The target is Peptidase M23, or possibly one domain of it: MKRKMTLAAVALGAALVTPFMASTAQATESSTVAEVTPMAASDCPTGKFCFFYNSGLAGSHNELSGVNVPNLANYTFTSSGAGKGQSVKNNAASAQNNNHCNATVFYNSNYAGASDWFGYRNGGQLVNTYNNNASVYFASFCG

The starting binder is a nanobody (VHH), numbered sequentially along its chain: QVQLQESGGGLVQAGGSLRLSCAASGNISSIDRVGWYRQAPGKEREFVAAIFDSGLITYADSVKGRFTISRDNAKNTVYLQMNSLKPEDTAVYYCASNGQRYWGQGTQVTVSS

Predicted starting complex, target first:
Amino acid sequence: MKRKMTLAAVALGAALVTPFMASTAQATESSTVAEVTPMAASDCPTGKFCFFYNSGLAGSHNELSGVNVPNLANYTFTSSGAGKGQSVKNNAASAQNNNHCNATVFYNSNYAGASDWFGYRNGGQLVNTYNNNASVYFASFCG
Amino acid sequence: QVQLQESGGGLVQAGGSLRLSCAASGNISSIDRVGWYRQAPGKEREFVAAIFDSGLITYADSVKGRFTISRDNAKNTVYLQMNSLKPEDTAVYYCASNGQRYWGQGTQVTVSS
Repeated sequence: MKRKMTLAAVALGAALVTPFMASTAQATESSTVAEVTPMAASDCPTGKFCFFYNSGLAGSHNELSGVNVPNLANYTFTSSGAGKGQSVKNNAASAQNNNHCNATVFYNSNYAGASDWFGYRNGGQLVNTYNNNASVYFASFCG
Repeated sequence: QVQLQESGGGLVQAGGSLRLSCAASGNISSIDRVGWYRQAPGKEREFVAAIFDSGLITYADSVKGRFTISRDNAKNTVYLQMNSLKPEDTAVYYCASNGQRYWGQGTQVTVSS
């Protein structure tokens, strides 16, 4: 796990040695997808959350309708393109959330482990769960 | 924009208990999950427990049976009740929301033997 982080302690004068706290835990749940900003063009339909086989919202995808999936083992990539017919579990490189509820992709089944978070219309690389995507939780109250 | 603030840390003897609080403010209707994480010196931050907006709760195996997470919606506060504390529970404890997009500043828990 490459985290690092840490912040380099840039010591600012001896009188103020502050402990650096805001590092992310790489072997545990991590922060959201690295910046995902405006909607990218993709084949993910309105209302769906899609996993894509390739980076960049490319390759075959699977479309989820916002119902929680505690184990992706029985889901396959179904659209045309690279990866079609293969399992989605532990085999996705990118995702796009066009469902209005926020989605969180998890490293382990049952919503556990490291995660990547996708708000409405966010999409991009799976960073913390790349090729280790096992479950997806959708917010229950979303507006 | 969600702000999180932890409190309740301190020094406690092994076998003792503490309750941590994570108070949320700002756009709290956007919060779908609050998680507790901890980081011991020289170690990577690790997951401890989480509570989801649906009421689903998950725990790391190392704390199951000893820690209990709960929420008071009237106070917009999530609690972590930590019982049967061990020296290896010593760490800075953080709460985070919206995956791990928003973090509090952390509260120190030290368990002495």

All structures and outcomes described here are computational predictions, and none has been checked by experiment.

## Variant 1: p.Ser29Arg

Ser29, in the binder's CDR1, makes no consistent contact with the target. Replacing it with arginine is expected to enhance affinity, and this variant becomes the best design so far. Arg29 has no regular partner either, but the binder shifts and its Asp32 gains a hydrogen bond to target Asn102. The benefit is therefore probably indirect.

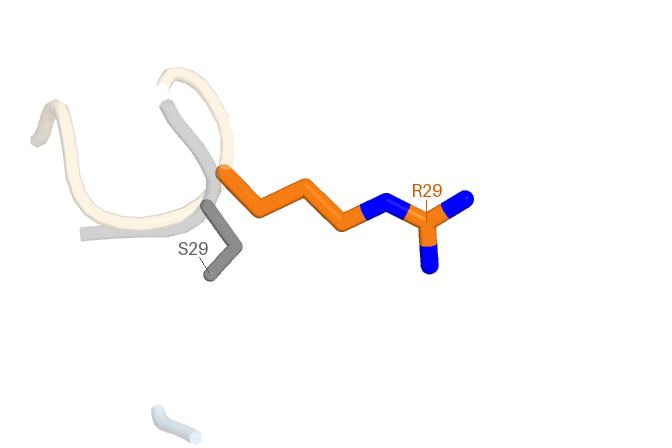
The site of p.Ser29Arg, with the old side chain gray and the new one orange; target residues, blue in the close-ups, are too distant to appear here. The close-ups each come from a single predicted structure, whose polar contacts are dashed; a bond that most other predictions lack is treated as absent in the text.

## Variant 2: p.Asp32Gly

Asp32, also in CDR1, hydrogen-bonds to target Asn102 and Trp117 and rests against Ala139. With glycine in its place, the binder is predicted to bind far more weakly, so aspartate stays. The model finds no reliable binding position. Glycine removes the carboxylate that accepts those hydrogen bonds, which may cost the loop an anchor.

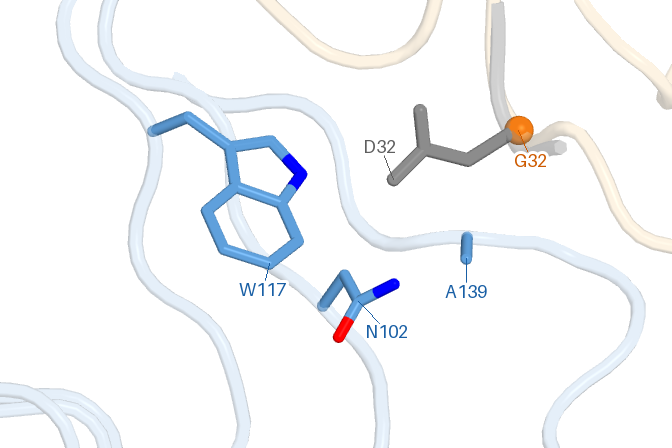
p.Asp32Gly laid onto the earlier pose, with target Asn102, Trp117 and Ala139.

## Variant 3: p.Ile57Thr

Ile57 lies in the binder's CDR2 and has no lasting contact with the target. The threonine variant comes out ahead in the prediction and, with Arg29 retained, is now the best design so far. The binder settles into a different position, yet Thr57 also stays clear of the target. The contacts do not explain the gain.

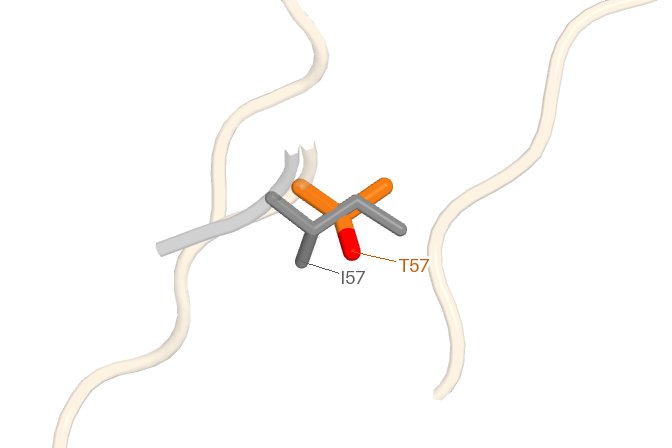
The site of p.Ile57Thr, with no target residue near enough to be drawn.

## Variant 4: p.Leu56Phe

The neighboring CDR2 residue, Leu56, lies against target Tyr111. Phenylalanine here is expected to reduce affinity relative to the best design so far, and leucine is kept. Phe56 still touches Tyr111, but the binder moves. Although aromatic rings often pair well, the larger, rigid side chain may fit this spot less comfortably than leucine.

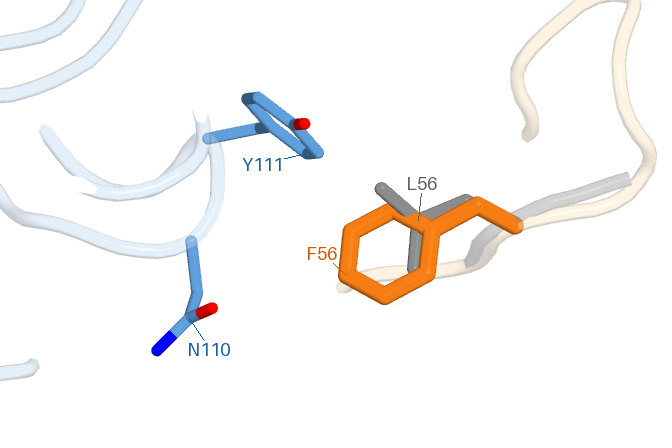
p.Leu56Phe beside target Asn110 and Tyr111, with the old binder laid onto the new pose.

## Variant 5: p.Asp32Met

In the best design so far, binder Asp32 hydrogen-bonds to target Trp117. The methionine variant falls far behind in the prediction and is discarded. It has no dependable placement on the target. Methionine supplies bulk that glycine lacks, but its sulfur is a poor hydrogen-bond acceptor, so filling the space appears insufficient.

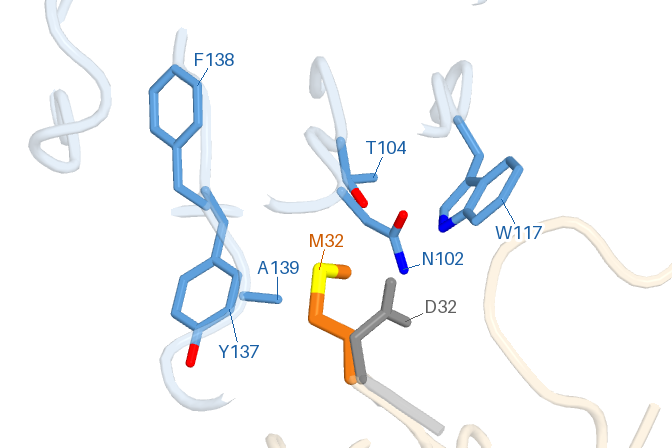
p.Asp32Met laid onto the earlier pose, among target residues including Asn102, Trp117 and Ala139.

## Variant 6: p.Gly99Phe

Gly99, in the binder's CDR3, only grazes target Trp117. Introducing phenylalanine is expected to reduce affinity sharply, and the mutation is dropped. No convincing complex emerges. A ring might in principle stack on tryptophan, but there may be no room for one, or the loop may need a backbone shape that glycine adopts most easily.

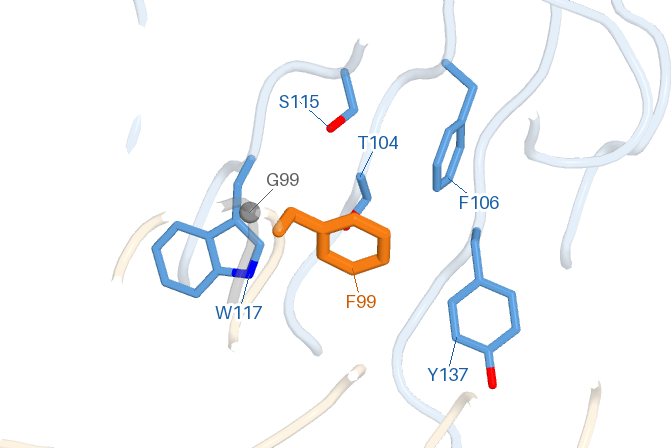
p.Gly99Phe laid onto the earlier pose, near target Thr104, Phe106, Ser115, Trp117 and Tyr137.

## Variant 7: p.Asp53Leu

Asp53 in CDR2 hydrogen-bonds to target Tyr137 and to the backbone of Ser140 and Phe141, while fitting against Ala139, Ser140 and Phe141. The leucine variant is predicted to bind much more weakly and is not kept. Its position on the target is uncertain. Leucine branches much as aspartate does, but probably leaves these polar groups without a partner.

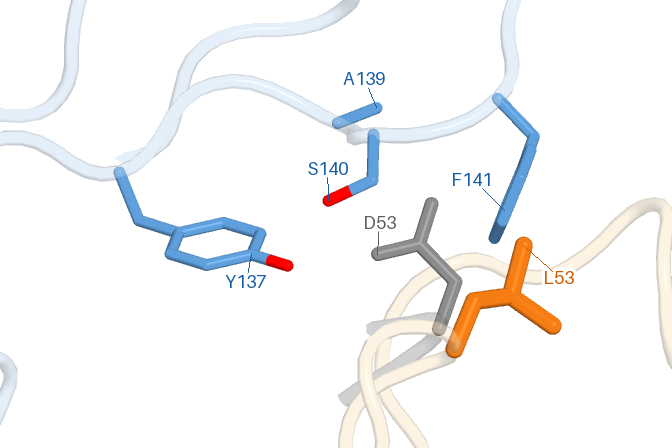
p.Asp53Leu laid onto the earlier pose, with target Tyr137, Ala139, Ser140 and Phe141.

## Variant 8: p.Gly99Asn

This mutation puts asparagine in place of the CDR3 glycine that brushes target Trp117. It comes out behind in the prediction, so Gly99 remains. The binder shifts, and Asn99 makes only glancing contact with target Ser31, Val33 and Trp117. Binder Gln100 now meets target Ser30, while binder Arg101 loses its packing against Trp117. Both side chains tried at position 99 thus seem to disturb how CDR3 sits.

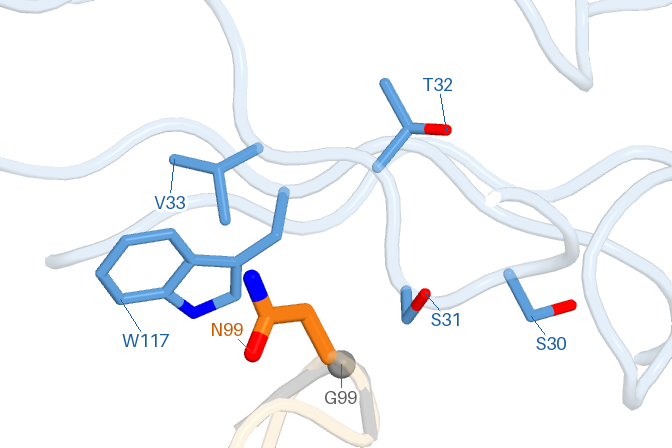
p.Gly99Asn near target Ser30 to Val33 and Trp117, with the old binder laid onto the new pose.

## Variant 9: p.Asp53Asn

Here asparagine replaces binder Asp53, the hydrogen-bond partner of target Tyr137 and the backbone of Ser140 and Phe141. A large loss of affinity is predicted, and aspartate is retained. The model cannot place the variant with confidence. Asparagine preserves size and polarity but removes the charge and swaps an acceptor oxygen for a donor group, suggesting that the site needs the carboxylate itself.

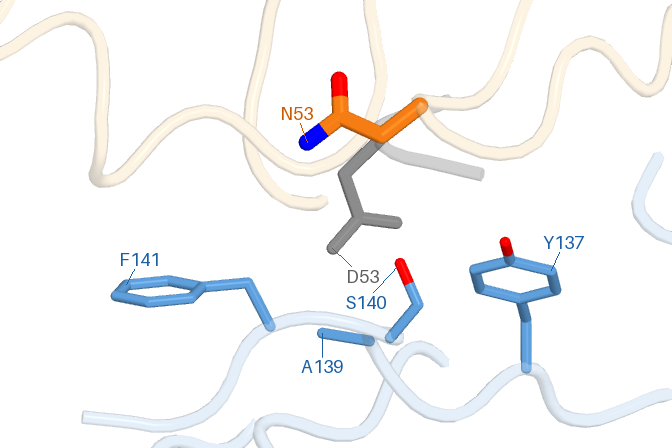
p.Asp53Asn beside target Tyr137, Ala139, Ser140 and Phe141.

## Variant 10: p.Phe52Tyr

Phe52 in CDR2 nestles against three aromatic target residues: Phe106, Tyr111 and Tyr137. With tyrosine, the design lands far behind in the prediction and is set aside. No well-defined binding arrangement is found. The only addition is a hydroxyl, which may crowd this cluster or be buried without a hydrogen-bond partner.

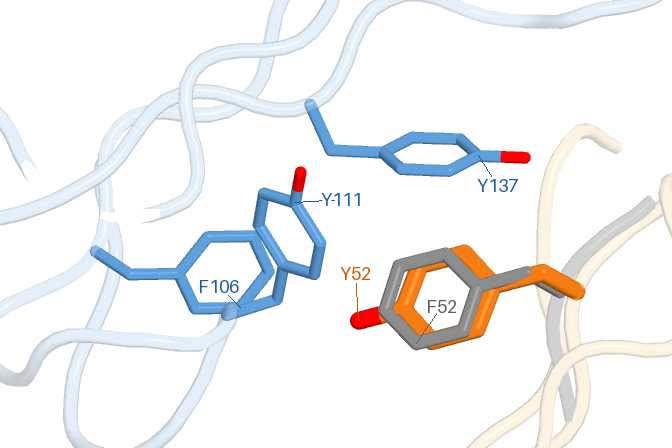
p.Phe52Tyr laid onto the earlier pose, with target Phe106, Tyr111 and Tyr137.

## Variant 11: p.Ser54Ile

Ser54, in the same binder loop, hydrogen-bonds to target Tyr137. Isoleucine is expected to reduce affinity greatly, so serine stays. The modelled complex is unreliable. The mutation removes a hydroxyl and adds a branched hydrocarbon, and either change could upset the polar contacts around Tyr137.

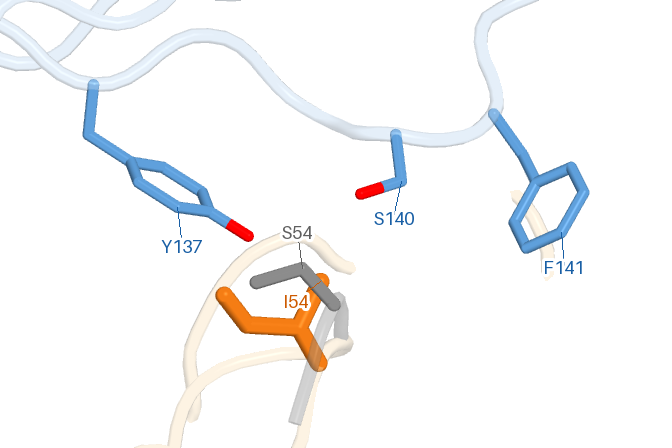
p.Ser54Ile beside target Tyr137, Ser140 and Phe141.

## Variant 12: p.Asp32Leu

Leucine now replaces the CDR1 aspartate that hydrogen-bonds to target Trp117. This variant is predicted to bind far more weakly and is not carried forward. It too lacks a credible binding position. Glycine, methionine and leucine differ in size and shape, but none has a good side-chain acceptor, which is the likeliest common cause.

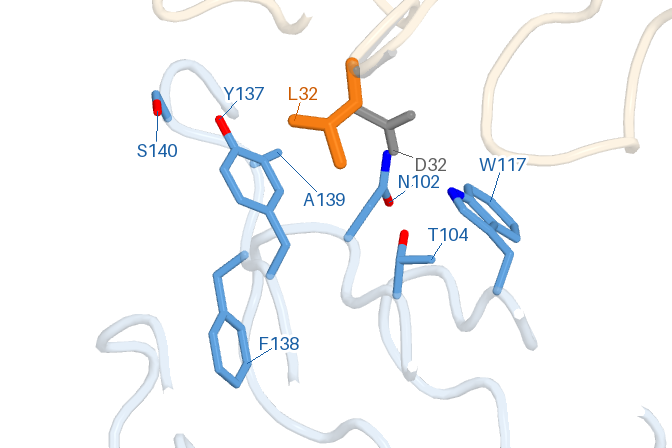
p.Asp32Leu laid onto the earlier pose, among target residues including Asn102, Trp117 and Ala139.

## Variant 13: p.Gln100Glu

Gln100 in CDR3 has no persistent target contact in the best design so far. The glutamate variant comes out behind in the prediction, and glutamine is kept. Yet as the binder shifts, Glu100 hydrogen-bonds to target Asn128 and the backbone of Ser115, and binder Phe47 meets target Gly113. These contacts do not explain the loss, although stripping water from a charged group may cost more than the new bonds return.

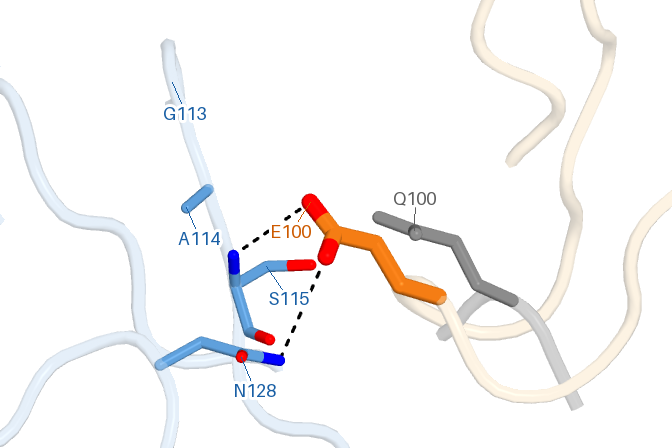
p.Gln100Glu with target Gly113, Ala114, Ser115 and Asn128.

## Variant 14: p.Phe52Thr

This mutation substitutes threonine for the CDR2 phenylalanine that touches target Phe106, Tyr111 and Tyr137. Predicted affinity drops steeply, and Phe52 is retained. The variant finds no secure place on the target. Threonine is probably too small and polar to fill the aromatic cluster. Taken with the tyrosine result, this suggests a close fit to an unsubstituted ring.

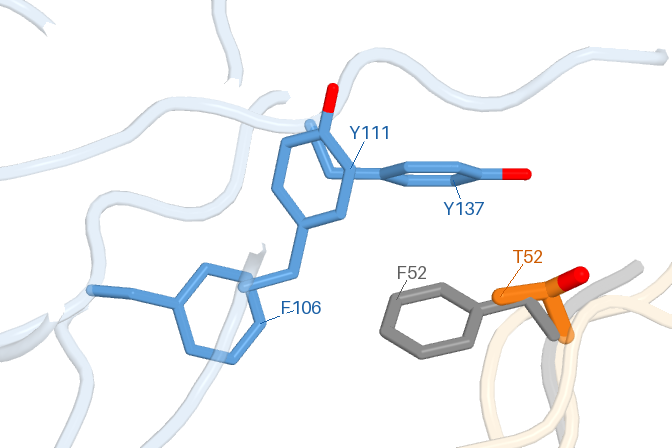
p.Phe52Thr laid onto the earlier pose, with target Phe106, Tyr111 and Tyr137.

## Variant 15: p.Arg33Leu

Arg33 in CDR1 leans against target Phe106. With leucine there, the binder is predicted to bind more tightly, and the mutation joins Arg29 and Thr57 in the best design so far. Leu33 contacts target Thr104 instead, and the binder repositions so that two of its framework residues engage. Tyr37 hydrogen-bonds to the backbone of target Gly113, and Phe47 sits against Ala112 and Gly113. Replacing a long, charged side chain with a compact, nonpolar one may let this face of the nanobody approach more closely.

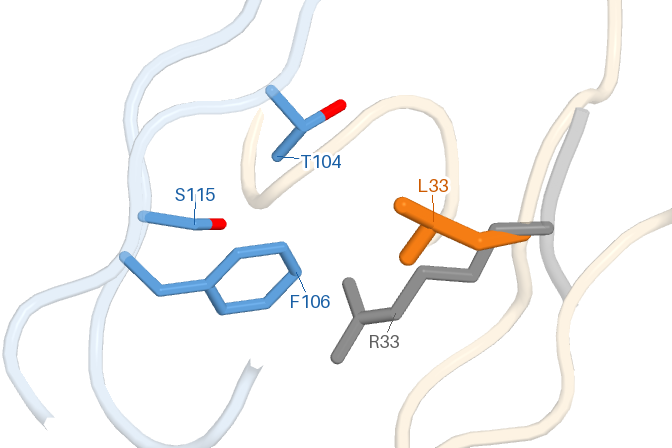
p.Arg33Leu with target Thr104, Phe106 and Ser115.

## Variant 16: p.Asp53Asn

Asparagine is tried at binder position 53 with Leu33 present. In this design, Asp53 hydrogen-bonds to target Tyr137 and the backbone of Ser140, and touches Ala139 and Ser140. The mutation is again expected to reduce affinity severely and is rejected. This time a complex can be modelled, in which Asn53 merely rests on target Phe141 and binder Ser54 loses its backbone hydrogen bond to Tyr137. Binder Asp32 gains packing and a hydrogen bond with target Asn102, but this apparently cannot offset the loss of the carboxylate's network.

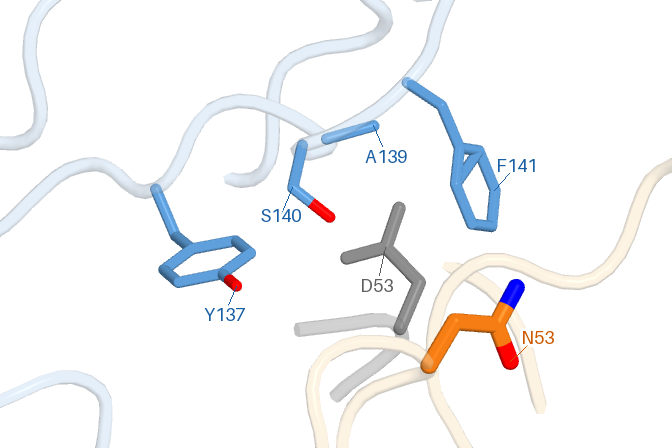
p.Asp53Asn in the Leu33 design, beside target Tyr137, Ala139, Ser140 and Phe141.

## Variant 17: p.Gln100Thr

In the best design so far, binder Gln100 now lies against target Ala114 and makes two hydrogen bonds with Ser115, one through its own backbone and one to the serine's backbone. The threonine variant trails far behind in the prediction, so glutamine stays. Thr100 keeps the bond to the Ser115 backbone and adds one to target Asn128, but gives up the other two contacts. Binder Ser54 also loses its backbone bond to target Tyr137. Threonine's short, branched side chain may seat CDR3 less well, with effects reaching CDR2.

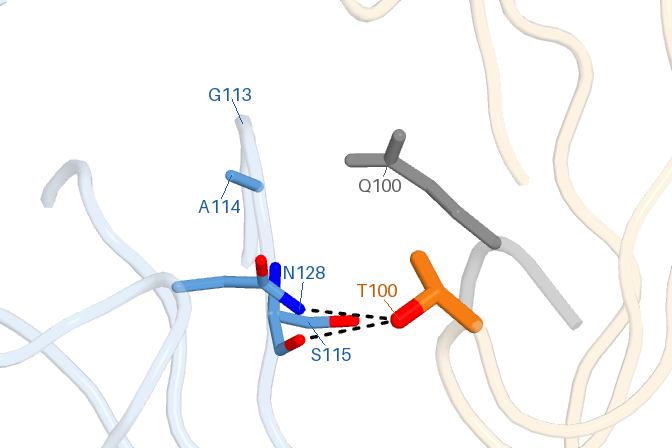
p.Gln100Thr with target Gly113, Ala114, Ser115 and Asn128.

## The resulting design

The best design overall is variant 15, which combines p.Ser29Arg, p.Arg33Leu and p.Ile57Thr: QVQLQESGGGLVQAGGSLRLSCAASGNIRSIDLVGWYRQAPGKEREFVAAIFDSGLTTYADSVKGRFTISRDNAKNTVYLQMNSLKPEDTAVYYCASNGQRYWGQGTQVTVSS

It is predicted to bind far more tightly than the starting nanobody, though confidence in the modelled interface is only moderate.

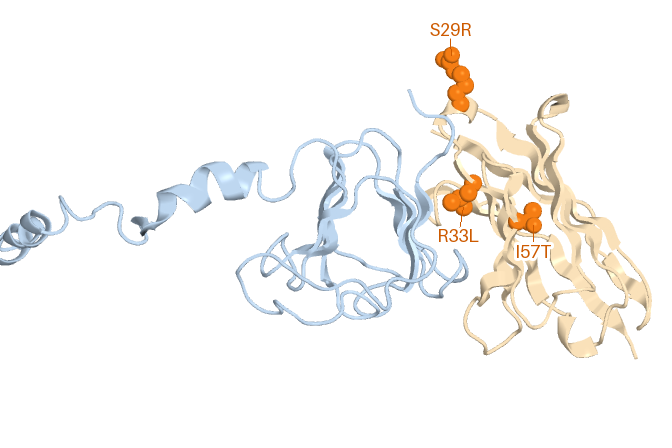
The whole final complex, with the target pale blue, the binder pale orange and the side chains that differ from the start as orange spheres.

## What the target wants from a binder

The predictions favor a CDR2 that pairs nonpolar packing with precise hydrogen bonding. Binder Phe52 fits against target Phe106, Tyr111 and Tyr137, with Leu56 alongside and Thr58 contacting Tyr111 and its backbone. Position 53 calls for a carboxylate facing target Tyr137 and the Ser140 backbone, and position 54 for a small polar residue that also bonds to Tyr137.

Around target Trp117, the model prefers binder Asp32 as a hydrogen-bond partner, with Asn98 and Arg101 packed against the tryptophan. It favors glycine at binder position 99 and neutral glutamine at 100, beside target Ala114 and Ser115. Compact, nonpolar Leu33 suits target Thr104 and appears to let framework Tyr37 and Phe47 reach the target loop at Ala112 and Gly113. Binder Arg29 and Thr57 are favored without any consistent contact of their own.

The predictions argue against removing either aspartate, adding a side chain at 99, enlarging Leu56 or making position 54 bulky and nonpolar. Even conservative mutations such as p.Phe52Tyr and p.Asp53Asn carry large predicted costs. New hydrogen bonds are no guarantee either: both replacements for Gln100 reach target Asn128, and both are predicted to bind more weakly.